Engineer: The target is acetolactate synthase from the Telluria group, possibly a single domain of it.

Target sequence: MNELVQTLQKTFRLRVEAHTATDSLESALAIIRRGGIELRGVRMEAGLHGMEVQLRVAAEEEEALTLCRMRLCNVIGILKIRETPRPAPALQ

Starting minibinder: DEDIKKFKEVRNELKKLADKMLNNLDEPDVKDLQKFLSLFERMKYILEEAKKKGEKVDEAKKDVAEARKELRKFFKKAIEKALKQ

In silico complex, binder last:
């Protein structure tokens, strides 16, 4: 579908409560898939407050990644989200 | 009939993939996870179509629940492994 189209890549770093992590990951992957976002990598590590999950993703539009992040913020058990690279500053 | 046959084919493929994923926790392949999720969505879609037709879906509901259980088992083991580091 996206031949010769530049894609935007981001890594979402999720701080996840350990005791809900299974539910949180299931929800996160569903959000990514429903958003038309390509999952390119998953990494999980122990963190200071539970678990850190890194989701490497790609999309054709920044808006898709922005909506994905907003939906991920609503997942129970996801305590904090960081992204790399950071979003461009909005016009003020 | 045809829907049930397709459902069982998808279920069987998903079970094989779940076993592969559980055996490769050290080096998980994201393509396997993507395919698993795709197959799982196909199972759910076929189930919903059968429900709309008023077909008996008790066995298919159990198969969908088992597929979700396999996915959750994969995450549980992967999380457990990550936390030991």
């Amino acid at each position: 579908m996206n031949e010769l189209v530049q894609t935007l890549q981001k890594t979402f770093r999720l701080r996840v409560e350990a005791h809900t992590a299974t539910d949180s990951l299931e929800s996160a992957l569903a959000i990514i898939r429903r958003g038309g976002i390509e999952l390119r990598g998953v990494r999980m590590e122990a963190g200071l407050h539970g678990m850190e999950v890194q989701l490497r993703v790609a999309a054709e539009e920044e808006e898709a990644l922005t909506l994905c992040r907003m939906r991920l913020c609503n997942v129970i058990g996801i305590l904090k989200i960081r992204e790399t690279p950071r979003p461009a500053p909005a016009l003020q | 009939d045809e829907d049930i046959k397709k459902f069982k084919e998808v279920r069987n493929e998903l079970k094989k993939l779940a076993d592969k994923m559980l055996n490769n926790l050290d080096e998980p392949d994201v393509k396997d996870l993507q395919k698993f999720l795709s197959l799982f969505e196909r199972m759910k879609y076929i189930l919903e179509e059968a429900k709309k037709k008023g077909e008996k879906v008790d066995e298919a509901k159990k198969d969908v629940a088992e597929a979700r259980k396999e996915l959750r088992k994969f995450f549980k083991k992967a999380i457990e492994k990550a936390l030991k580091q």

Analyst: Every structure and binding outcome here is predicted rather than measured.

Engineer: The first candidate is R72T in the binder. What happens?

Analyst: Predicted affinity falls. R72, on binder helix 3, lies against the target's T22 and forms salt bridges with its D23 and E26. Threonine is short and uncharged, so it probably cannot serve that acidic patch, and no reliable pose emerges. The starting design remains the baseline.

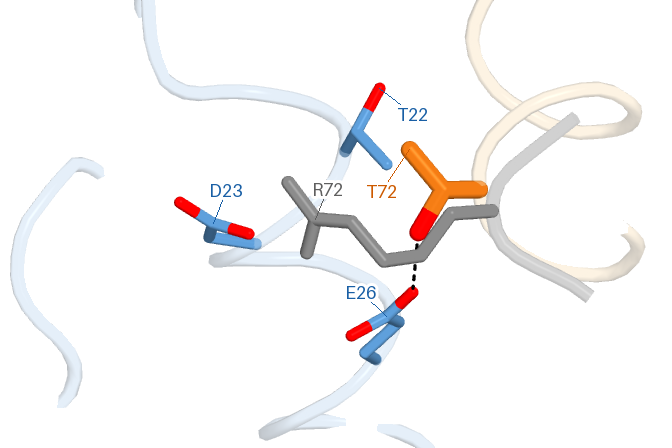
R72T beside target T22, D23 and E26, with the old side chain gray, the new one orange and target residues blue. Only one of the repeated predictions is pictured each time, with dashes for its possible hydrogen bonds; the description keeps to bonds found in a majority of the models.

Engineer: What about S38W with L83R?

Analyst: The pair lowers predicted affinity and is dropped. Binder S38 has no stable target contact, while L83 rests on the target's A46 and M51. A charge on that nonpolar patch may be costly, but the complex is uncertain and the tryptophan could also be responsible.

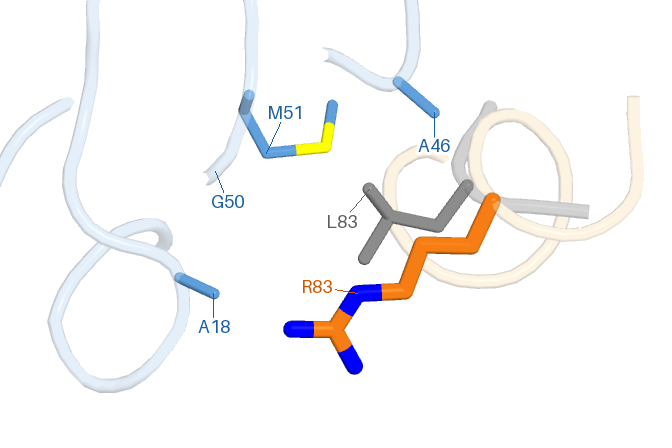
L83R with target A18, A46, G50 and M51.

Engineer: And S38Y alone?

Analyst: Predicted affinity hardly moves, so the baseline stands. The tyrosine extends from helix 2 just enough to graze the target's R33, which apparently adds little.

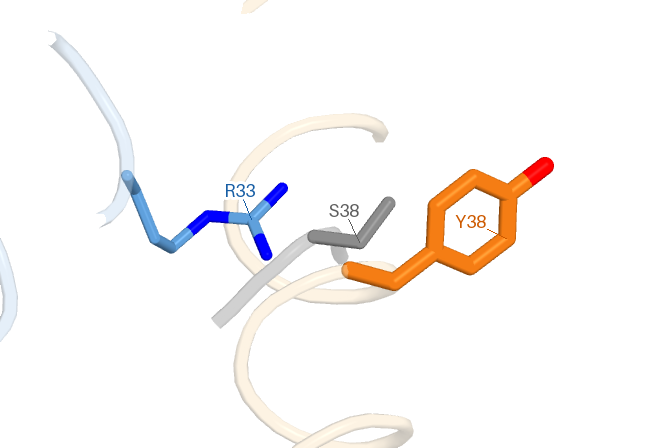
S38Y with target R33.

Engineer: How does A78L fare?

Analyst: Predicted affinity rises, and this becomes the baseline. Both alanine and leucine at this helix 3 position touch M44 on a target strand, but the larger leucine probably covers that nonpolar side chain better. Binder K76 also gains contact with target T22.

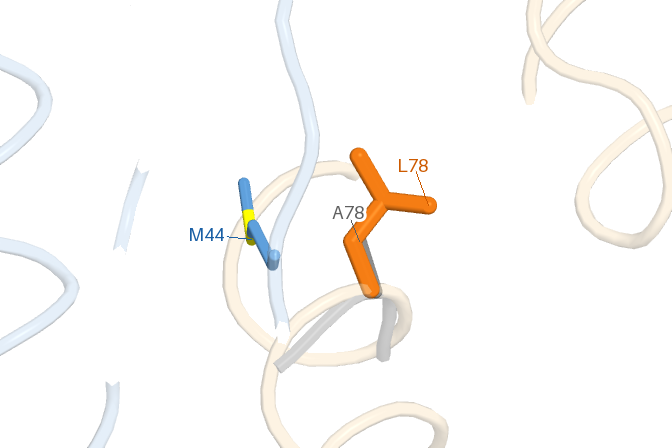
A78L with target M44.

Engineer: What does R72K do?

Analyst: It brings a steep fall in predicted affinity, and arginine stays. Lysine keeps the positive charge, yet the binder has no dependable pose. I infer that bridging the target's D23 and E26 takes arginine's reach and its broad guanidinium group, which can donate hydrogen bonds in several directions.

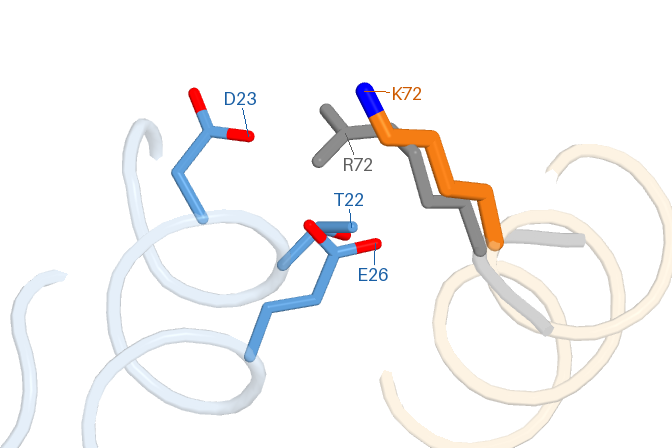
R72K with target T22, D23 and E26.

Engineer: Next comes L37R.

Analyst: Predicted affinity falls, so leucine is retained. In the baseline, L37 on helix 2 only brushes the target's R33. The arginine does lie against target L29, but it also brings a positive charge near R33, and repulsion plausibly outweighs the packing.

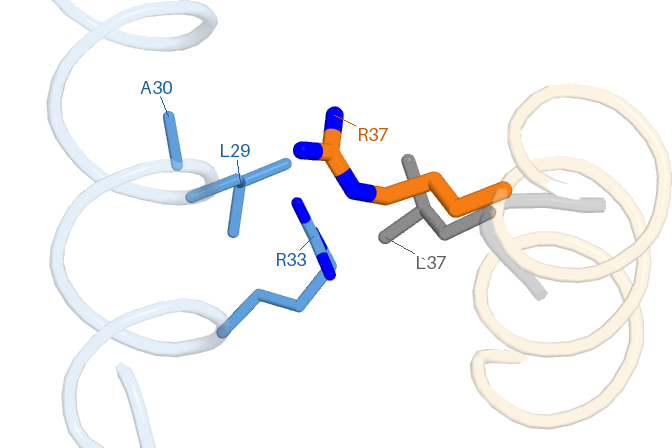
L37R with target L29, A30 and R33.

Engineer: Suppose L37F is combined with A82L.

Analyst: Predicted affinity falls sharply, and neither is kept. Binder L37 sits at the edge of target R33, and A82 sits against target M44. Both replacements add bulk, so crowding is possible, but the placement is too uncertain to show a clash at either site.

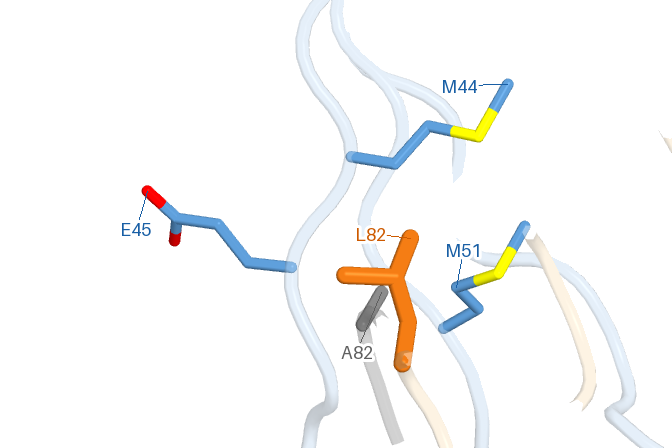
A82L with target M44, E45 and M51.

Engineer: What comes of S38E plus R72Y?

Analyst: A large fall in predicted affinity leaves the baseline as it is. Binder S38 only skims target R33 here, whereas R72 holds the salt bridges to D23 and E26 that a neutral tyrosine cannot make. That loss fits the earlier R72 results, though without a credible pose I cannot separate out the glutamate's effect.

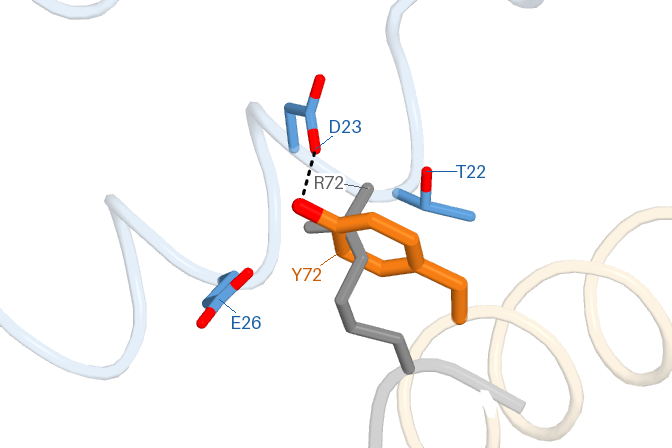
R72Y with target T22, D23 and E26.

Engineer: And R68Q together with R72Q?

Analyst: Predicted affinity falls a long way, and both arginines stay. Binder R68 pairs with target E26, alongside R72 on the same helix. Glutamines can hydrogen bond but offer the acidic patch no countercharge, which may be why no convincing complex appears. This candidate does not reveal how much R68 matters by itself.

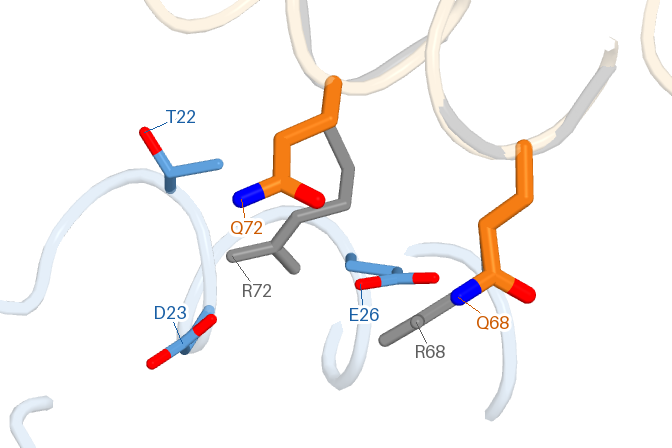
R72Q and R68Q near target T22, D23 and E26, with the variant overlaid on the earlier design's pose.

Engineer: What is the result for Q34R?

Analyst: Predicted affinity rises, and R34 joins L78 in the baseline. The glutamine on helix 2 hydrogen bonds to the backbone of L39 in a target strand. Arginine preserves that bond, packs against L39 and adds a salt bridge to target E38. The gain likely comes from adding a charge pair without giving up the existing bond.

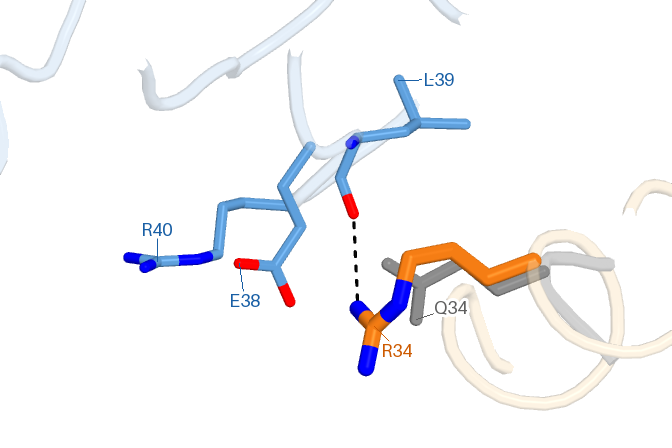
Q34R with target E38, L39 and R40.

Engineer: How about L33E?

Analyst: Predicted affinity falls heavily, so the substitution is discarded. Binder L33 nestles against the target's L39, whereas the glutamate version cannot be placed with confidence. Shielding a carboxylate from water beside a leucine is costly, which is the likely explanation.

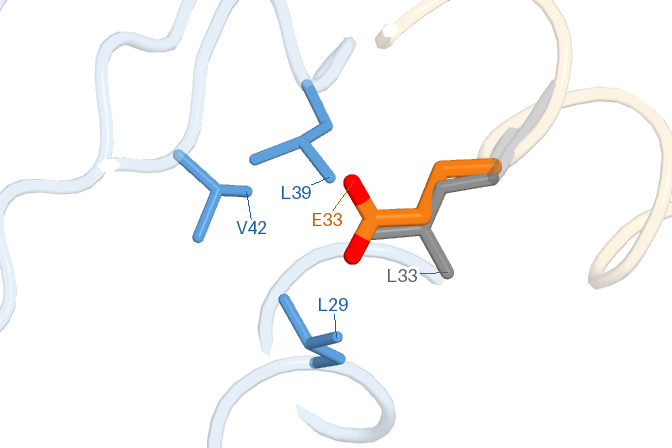
L33E near target L29, L39 and V42, with the variant superimposed on the earlier design's pose.

Engineer: Where does L37P leave us?

Analyst: With a large fall in predicted affinity and the same baseline. Binder L37 now rests on target L29, while the proline version has no trustworthy pose. Proline offers less nonpolar reach and lacks the backbone hydrogen a helix needs, so it may distort helix 2 as well.

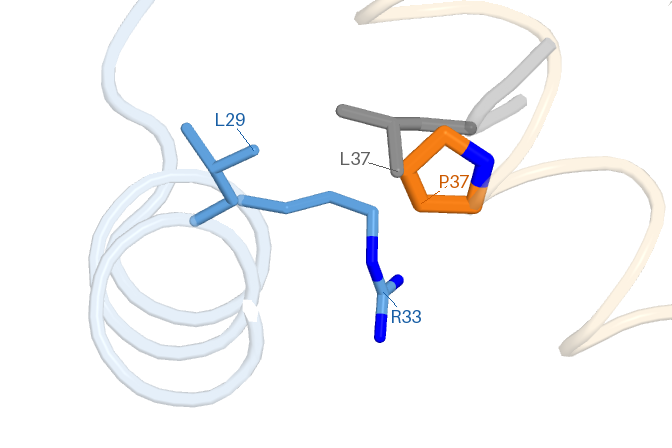
L37P with target L29 and R33.

Engineer: Take F75W with L78D.

Analyst: Predicted affinity falls steeply, and neither goes forward. Binder F75 lies across L25, E26 and L29 of the target helix, and L78 covers target M44. Tryptophan may be too large, and aspartate puts a charge on a nonpolar surface. The binding mode is unresolved, and either change could be the cause.

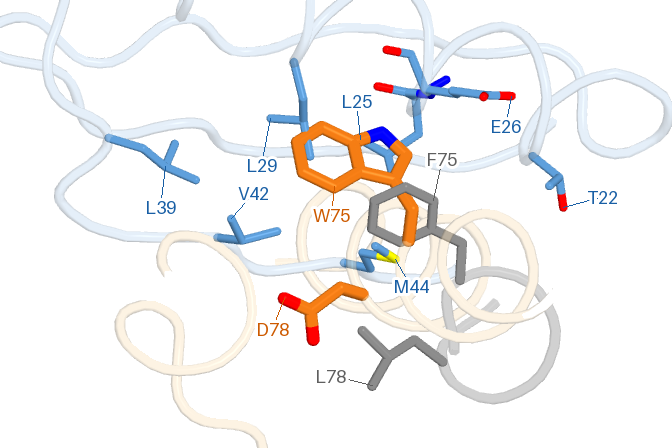
F75W and L78D near target L25, E26, L29 and M44, with the variant laid over the earlier design's pose.

Engineer: What does I79Y give?

Analyst: A pronounced fall in predicted affinity, so isoleucine stays. On helix 3, I79 fits among the target's A21, T22 and M51. Tyrosine keeps only M51, while binder F75 picks up target M44. The long ring seems to fit poorly and shift the local packing.

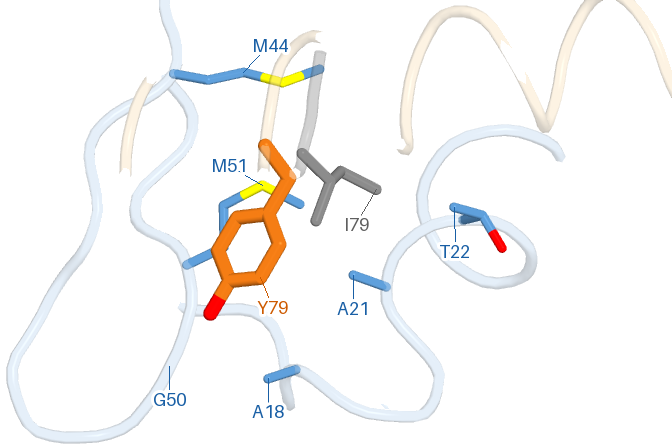
I79Y with target A21, T22, M44 and M51.

Engineer: And F40Q paired with F75L?

Analyst: Predicted affinity rises substantially, and both enter the baseline. Binder position 40 has no lasting target contact with either residue, and L75 touches the same target L25, E26 and L29 as the phenylalanine. Elsewhere, binder L33 gains target L29, and binder A82 loses target E45. Leucine may let the helices seat better, or Q40 may act through the binder's fold. The contacts do not explain the size of the gain, and neither substitution can take the credit alone.

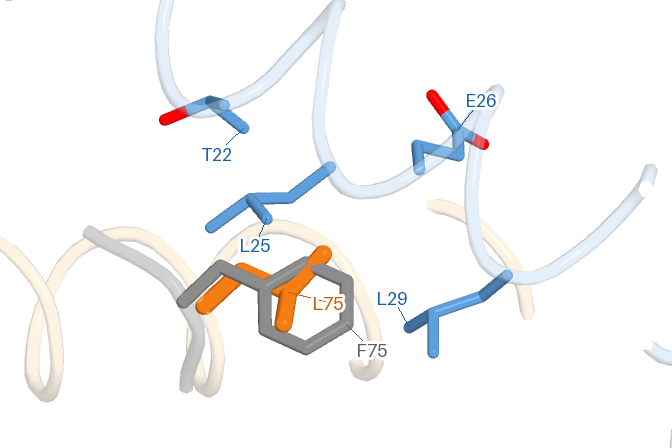
F75L with target T22, L25, E26 and L29.

Engineer: What about E27N?

Analyst: Predicted affinity is essentially unchanged, and the baseline keeps E27. Neither side chain in this binder loop makes steady contact with the target, which probably explains why removing the charge matters so little.

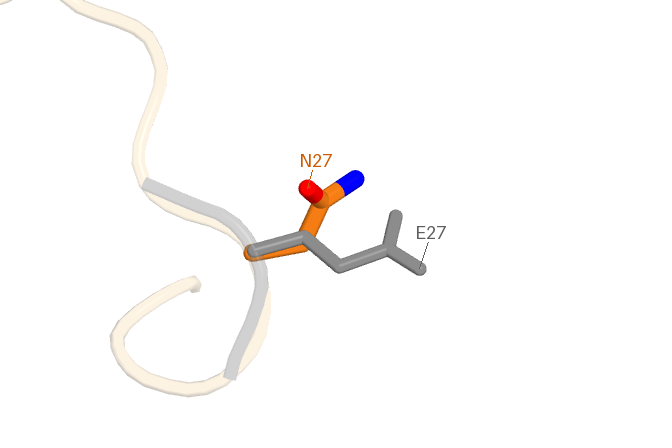
E27N, with no target residue near enough to be drawn.

Engineer: Which design is best overall?

Analyst: The one carrying Q34R, F40Q, F75L and A78L. Its interface is modelled with confidence, and its predicted affinity is far above that of the starting design.

Final sequence: DEDIKKFKEVRNELKKLADKMLNNLDEPDVKDLRKFLSLQERMKYILEEAKKKGEKVDEAKKDVAEARKELRKFLKKLIEKALKQ

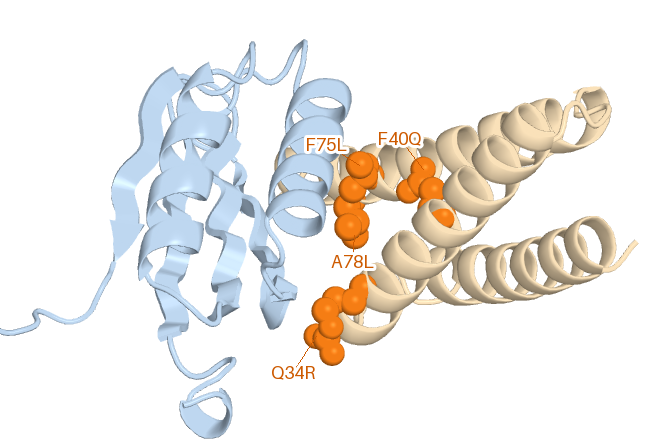
The whole final complex, with the target pale blue, the binder pale orange and side chains that differ from the start as orange spheres.

Engineer: So what does this target want from a binder?

Analyst: The predictions favor nonpolar packing flanked by well-placed arginines. Binder R72 meets the target's D23 and E26, and even lysine does not replace it. R68 also pairs with E26, while R34 engages target E38 and the L39 backbone.

The packing favors moderately sized aliphatic side chains. On binder helix 2, V30 covers the target strand from L39 to G41, L33 meets L29 and L39, and L37 meets L29. On helix 3, L75 lies on target L25, E26 and L29, though its benefit is seen only together with Q40. Binder L78 and A82 cover M44, I79 fits among A21, T22, L25 and M51, and L83 rests on A46 and M51.

The predictions argue against replacing binder R72, putting an acid at 33, arginine or proline at 37, or tyrosine at 79. Charges at 78 or 83 and extra bulk at 75 or 82 are suspect too, though they appear only in paired substitutions. Positions 27 and 38 look more tolerant, judging by the single substitutions there.